Researcher: How does a nanobody grip a helical surface where aromatic rings, which favor burial, sit among polar groups that need hydrogen-bond partners? That is the problem at this site on an HTH marR-type domain-containing protein from Bacilli.

The target: MSFQNGFFHHNLQFSRSFTKKLNEQLAKVDLFHSQWSIVYYLYQFGCSTLVEISTYLDVEKPTVTRTVNRLEELDLIEQIPGKDKRERRIQLTESGLRTYQEAKKVVEEFELQLMSGLAEEDREATLRTLIFLKEKLKQ

The starting nanobody: EVQLVESGGGLVQPGRSLTLSCAASGFTSSPPRMGWYRQAPGKQRELVAAIGDDLAKYADSVKGRFTISRDNAKNSIYLQMNSLRPEDTALYYCAASRSVGIPQYWGQGTQVTVSS

Predicted complex (target, then binder):
Amino acid sequence: MSFQNGFFHHNLQFSRSFTKKLNEQLAKVDLFHSQWSIVYYLYQFGCSTLVEISTYLDVEKPTVTRTVNRLEELDLIEQIPGKDKRERRIQLTESGLRTYQEAKKVVEEFELQLMSGLAEEDREATLRTLIFLKEKLKQ
Amino acid sequence: EVQLVESGGGLVQPGRSLTLSCAASGFTSSPPRMGWYRQAPGKQRELVAAIGDDLAKYADSVKGRFTISRDNAKNSIYLQMNSLRPEDTALYYCAASRSVGIPQYWGQGTQVTVSS
């Protein structure tokens, strides 16, 4: 049996190339892709724990912790006081929200250009395939 | 004045489906974050599903059975609940936030009861 005509090989290469190009765009707003992922998550879902972020992004918790610490040094996120000291809860600051809005414009422009010329049905089918495979990995 | 109004709750048998709706009014622009929470008797309120601009997340107990969706034109969110179980019995609340913190706005809740 072939290896699916290189399906997973190309997916891995795309992911690496996309991340490299995304970092080039994010440099315009002084962010790195790992920082953007957390800022984006916090905008979408609000106040969250590091465990929630680690689980959703499928990123090791020590890596999330280092990135969160850096974002906190930059005043883009802040820790929320809470009763459960075992859970470190964080949210975007007002500065973090402004940075999100600036970065969103840069990222959306890059993504729109990248998707230019791709048929809508191909995009939708690809997304369904990726979600299906991701769910199978959790089994 | 901001209001969140839930509807669609009721009594259903296990294995059946329900769709909850939440209409938001009084916002000058669509709130960026909305979600569904639930509280069963004797338990703390818990997140069921949350939705932002284009991402959704779910409690582990409902993944694969529940789907959250959003209609920004109507300032509404929905929760499609399939394969309902007795442990899904709870008062379901709609919540919204304009800030990045905890939800600022809450509905009155709609009761979902799953029993034979």

Modeller: Every structure and binding outcome here is a computational prediction, not an assay result. Numbering is sequential along each chain, not by an antibody scheme. Each step mutates the current lead, the best binder so far.

Researcher: Does the K57W variant, in CDR2, bind more tightly than the starting design?

Modeller: No, it is predicted to bind far less tightly. K57 hydrogen-bonds to target Y41 and rests against F45 and Y56. With tryptophan, no reliable binding arrangement emerges, perhaps because a rigid ring cannot copy lysine's flexible stem and polar tip.

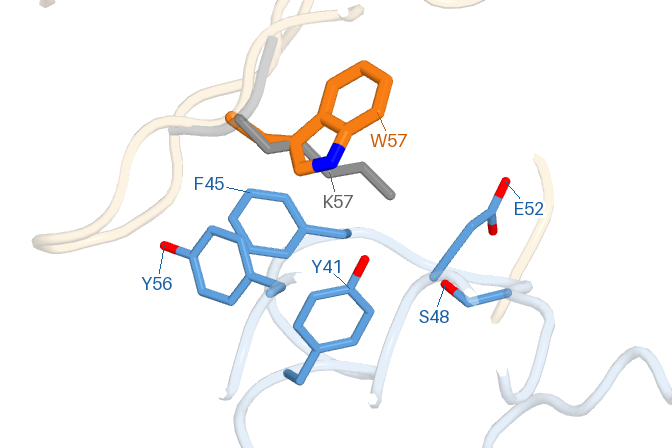
K57W is shown with the old side chain gray, the new one orange, and target residues including Y41, F45 and Y56 blue. In every panel, a dashed line is a polar contact in that particular model; the discussion ignores those that don't recur across predictions.

Researcher: Give me a call on D54S in CDR2: keep, cut, or indifferent?

Modeller: Cut; predicted binding worsens sharply. D54 lies against target Y40 and hydrogen-bonds to it, while its backbone bonds to Q44. Serine, shorter and uncharged, may fail to hold Y40, and the binder's placement becomes uncertain.

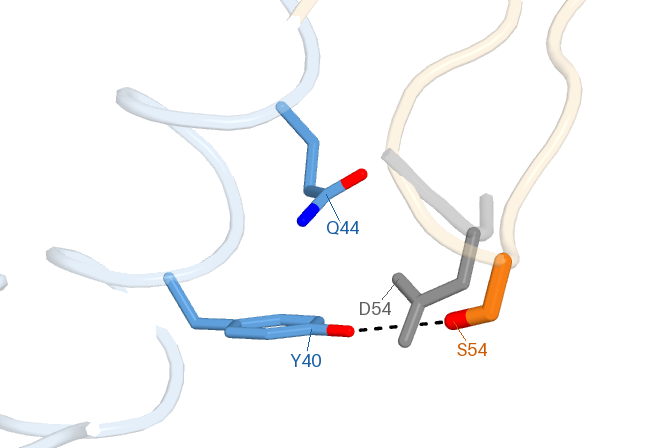
D54S is shown beside target Y40 and Q44.

Researcher: Can you tell me whether G52H in CDR2 damages the interface?

Modeller: Yes, binding is expected to suffer badly. G52 only grazes target Q44 and F45. Histidine gives no dependable complex, possibly for lack of room.

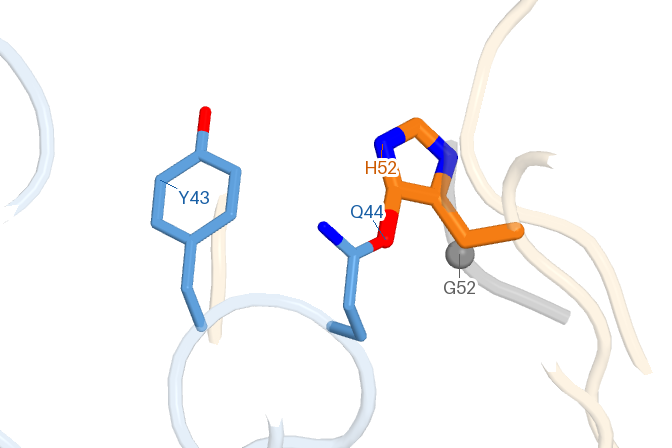
G52H appears with target Y43 and Q44.

Researcher: Will the target be bound less tightly after G101R in CDR3?

Modeller: No, about equally tightly in the prediction. Glycine brushes target C47 and Q91; arginine brushes only Q91. Binder P32 loses contact with target Y43, and binder V100 its backbone bond to C47, so the contacts don't explain the tie. Glycine stays.

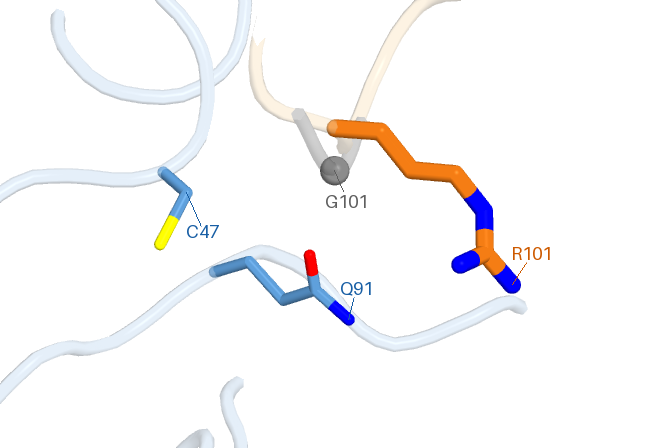
G101R is drawn with target C47 and Q91.

Researcher: Does G52S compromise binding relative to the current lead?

Modeller: Yes, modelled binding is severely compromised. Glycine's light contact with target Q44 and F45 gives way to an unsettled complex. Since small serine fails like histidine, the loop may need glycine's backbone freedom or its lack of a side chain.

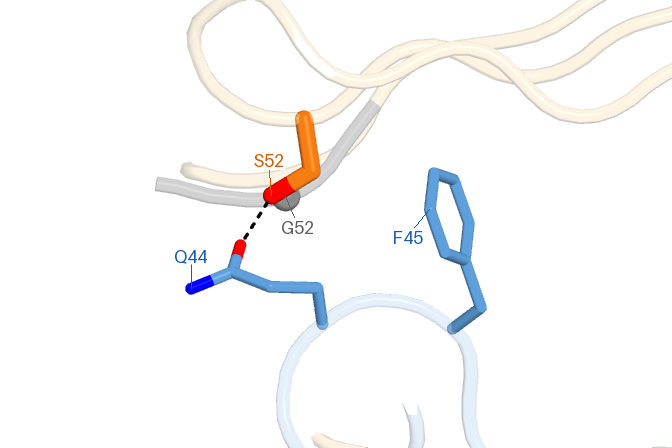
G52S is shown with target Q44 and F45.

Researcher: Does L55V in CDR2 strengthen the binder's hold?

Modeller: No, predicted binding gets much weaker. L55 nestles among target Y40, Q44, F45 and Y56, with a backbone hydrogen bond to Q44. Valine is shorter and branches earlier, so probably cannot fill that space; no convincing fit appears.

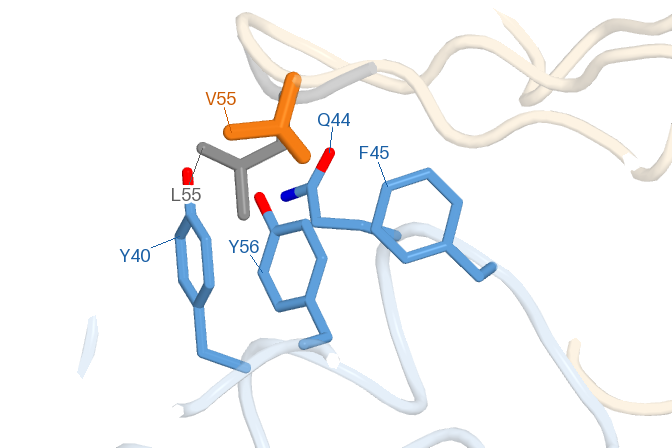
L55V appears with target Y40, Q44, F45 and Y56.

Researcher: Does the A56T variant, also in CDR2, bind more tightly than the current lead?

Modeller: Yes, it is predicted to, and it becomes the current lead. Both residues make a backbone hydrogen bond to target Y56, and binder P32 loses contact with target Y43. These contacts don't account for the gain.

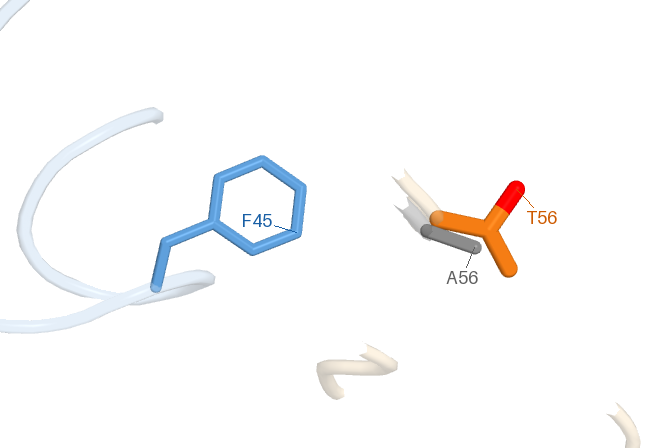
A56T is drawn beside target F45.

Researcher: Your call on A50Y in CDR2: keep, cut, or indifferent?

Modeller: Cut; computed binding worsens greatly. Alanine's methyl sits against target F45. Tyrosine probably crowds that ring, and the binder can no longer be placed reliably.

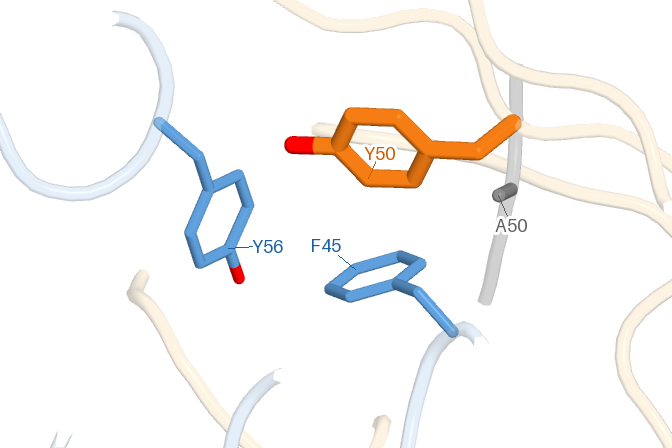
A50Y is shown with target F45 and Y56.

Researcher: Would G101W damage the interface?

Modeller: Yes, binding is expected to suffer heavily. G101 skims target G46, C47 and Q91, whereas tryptophan leaves the docking in doubt. Arginine is tolerated here, so the trouble may be rigid bulk more than the loss of glycine.

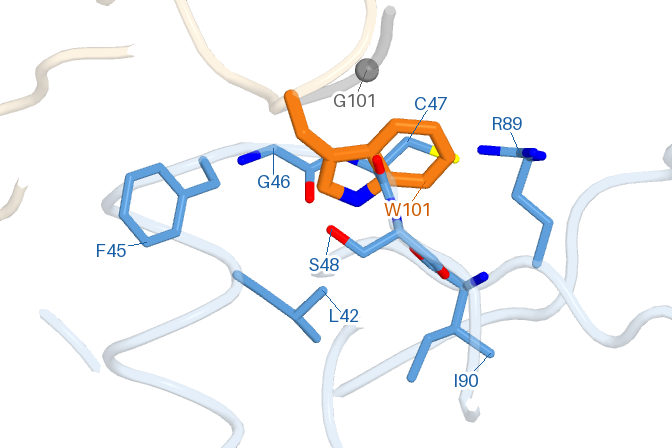
The G101W variant is laid onto the earlier design's pose, near target G46, C47 and R89.

Researcher: Will the target be bound less tightly after R33Y in CDR1?

Modeller: Yes, far less tightly, as modelled. R33 hydrogen-bonds to the backbone of target Y43 and lies along Q44 and F45. Tyrosine yields no trustworthy arrangement and presumably cannot reproduce that geometry.

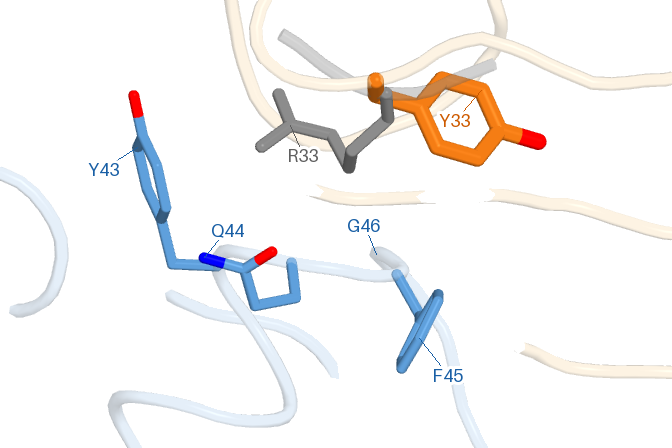
R33Y appears with target Y43, Q44 and F45.

Researcher: Does D53T in CDR2 compromise binding?

Modeller: No, it is a predicted improvement, and it carries forward. Aspartate bonds to target Q44 through its backbone alone. Threonine keeps that bond and adds a side-chain hydrogen bond to Q44, plausibly because its hydroxyl suits the glutamine amide.

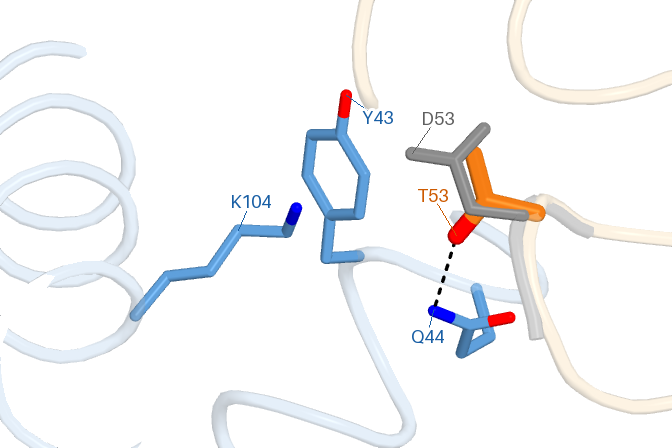
D53T is drawn with target Y43, Q44 and K104.

Researcher: Does I102E in CDR3 strengthen the hold on the target?

Modeller: Yes, computed binding strengthens, and the mutation joins the current lead. Isoleucine hardly reaches target Q91, while glutamate forms a salt bridge with target R89. That charge pairing probably supplies the gain.

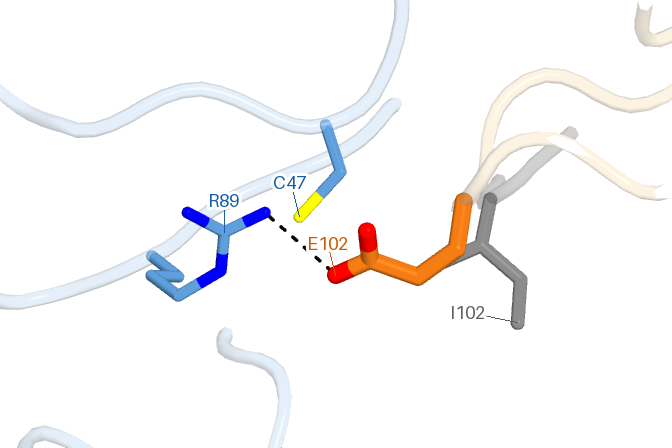
I102E is shown with target C47 and R89.

Researcher: Does the V100G variant, in CDR3, bind more tightly than the current lead?

Modeller: No, far less tightly, by prediction. The backbone-to-backbone hydrogen bond with target C47 survives, but valine's contact with target L92 disappears, as does binder P32's with target Y43, present again in the current lead. Lost hydrophobic contact and a looser loop could both contribute.

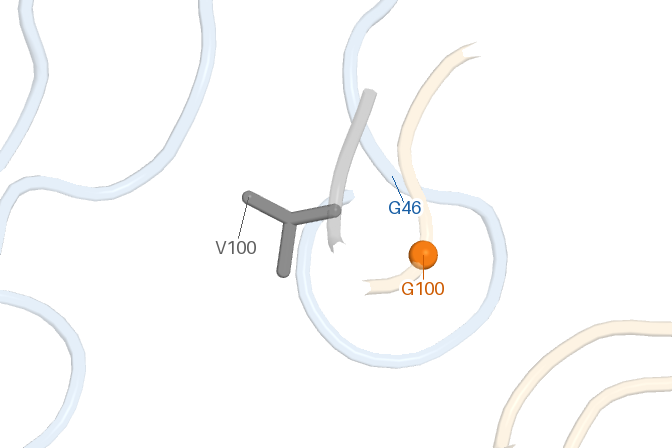
V100G is shown near target G46, with the old binder laid onto the new pose.

Researcher: Keep, cut, or indifferent on R33S?

Modeller: Cut; predicted binding falls steeply. Serine loses the bond to target Y43's backbone and only skims Q44 and F45. A new contact from binder V100 to Y43 doesn't compensate. Together with R33Y, this suggests that arginine's reach and hydrogen-bonding tip matter.

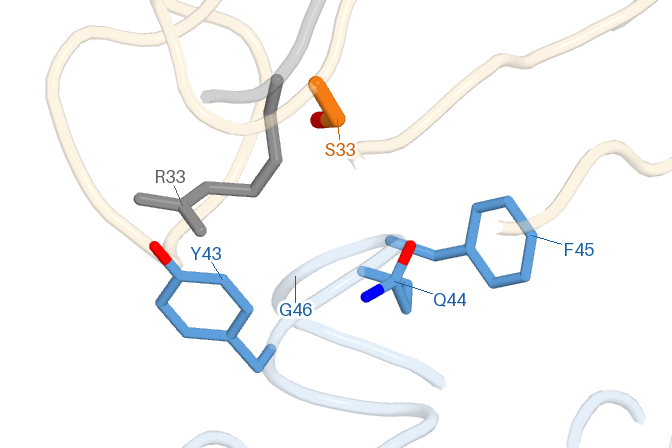
R33S appears with target Y43, Q44 and F45.

Researcher: Can you say whether L55Y damages the interface?

Modeller: Yes, modelled binding suffers greatly. Leucine's seat among target Y40, Q44, F45 and Y56 has no credible counterpart with tyrosine, which is probably too large or too flat.

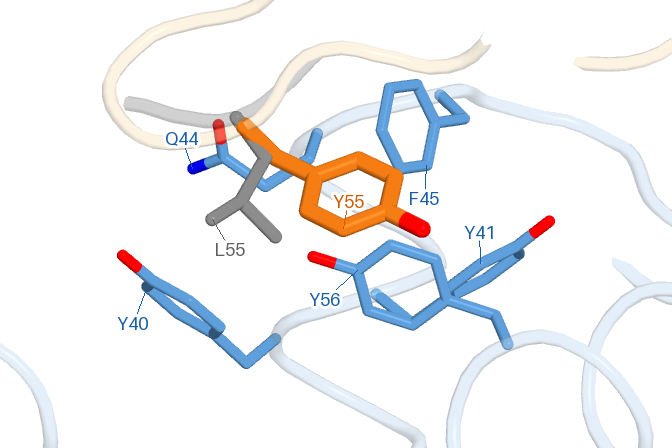
The L55Y variant is laid onto the earlier design's pose, with target Y40, Q44, F45 and Y56.

Researcher: Will the target be bound less tightly after T53D?

Modeller: Yes, less tightly in the prediction, so threonine stays. Restoring aspartate keeps the backbone bond to target Q44 but removes the side-chain bond, and binder D54 stops resting against Q44. That supports a role for the hydroxyl.

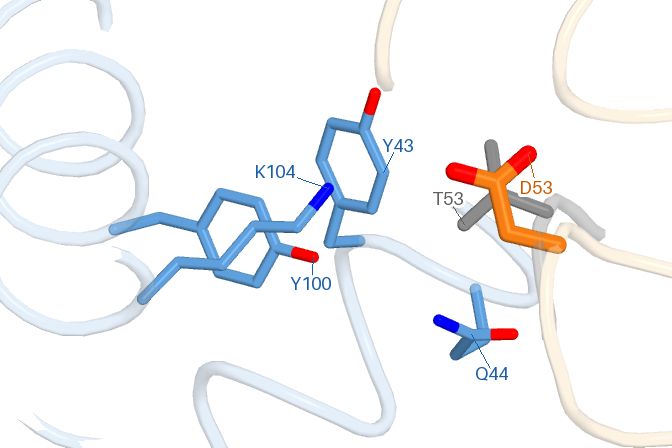
T53D is drawn with target Y43, Q44, Y100 and K104.

Researcher: Does L55F compromise binding relative to the current lead?

Modeller: Yes, predicted binding is far worse. Leucine's contacts with target Y40, Q44, F45 and Y56 give way to an ill-defined complex. Tyrosine's hydroxyl is therefore unlikely to be the whole problem; with valine failing too, the space seems matched to leucine's shape.

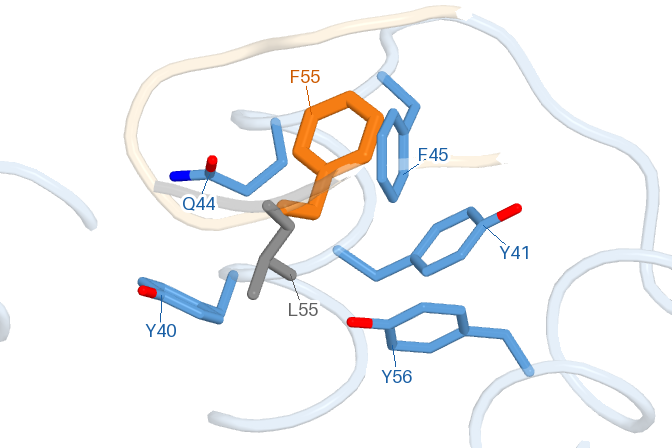
The L55F variant is laid onto the earlier design's pose, beside target Y40, Q44, F45 and Y56.

Researcher: Which design ranks best overall?

Modeller: The one carrying D53T, A56T and I102E. It is predicted to bind far better than the start, and its interface is modelled with confidence.

Its sequence: EVQLVESGGGLVQPGRSLTLSCAASGFTSSPPRMGWYRQAPGKQRELVAAIGTDLTKYADSVKGRFTISRDNAKNSIYLQMNSLRPEDTALYYCAASRSVGEPQYWGQGTQVTVSS

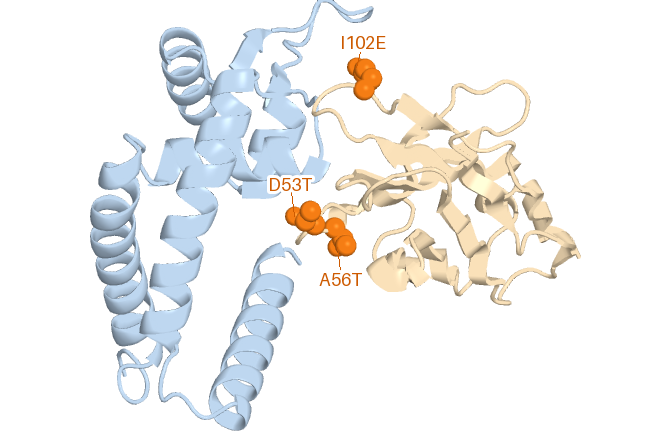
The final complex shows the target pale blue and the binder pale orange, with the side chains from D53T, A56T and I102E as orange spheres.

Researcher: So what does this target want from a binder?

Modeller: The predictions favor a CDR2 fitted closely around target Q44 and its aromatic neighbors. On the binder, that means leucine at 55 among the rings, aspartate at 54 bonding to target Y40 and Q44, threonine at 53 for Q44, and lysine at 57 for Y41. Threonine at 56 is favored too, for unclear reasons.

Beyond CDR2, they favor arginine at 33 reaching the backbone of target Y43, hydrophobic valine at 100 against target L92 with a backbone bond to C47, and glutamate at 102 opposite target R89.

They argue against adding a side chain at binder 52, shortening 33, 54, 55 or 100, and placing aromatics at 33, 50, 55, 57 or 101. Although the site is rich in rings, every ring added to the binder sharply weakens predicted binding.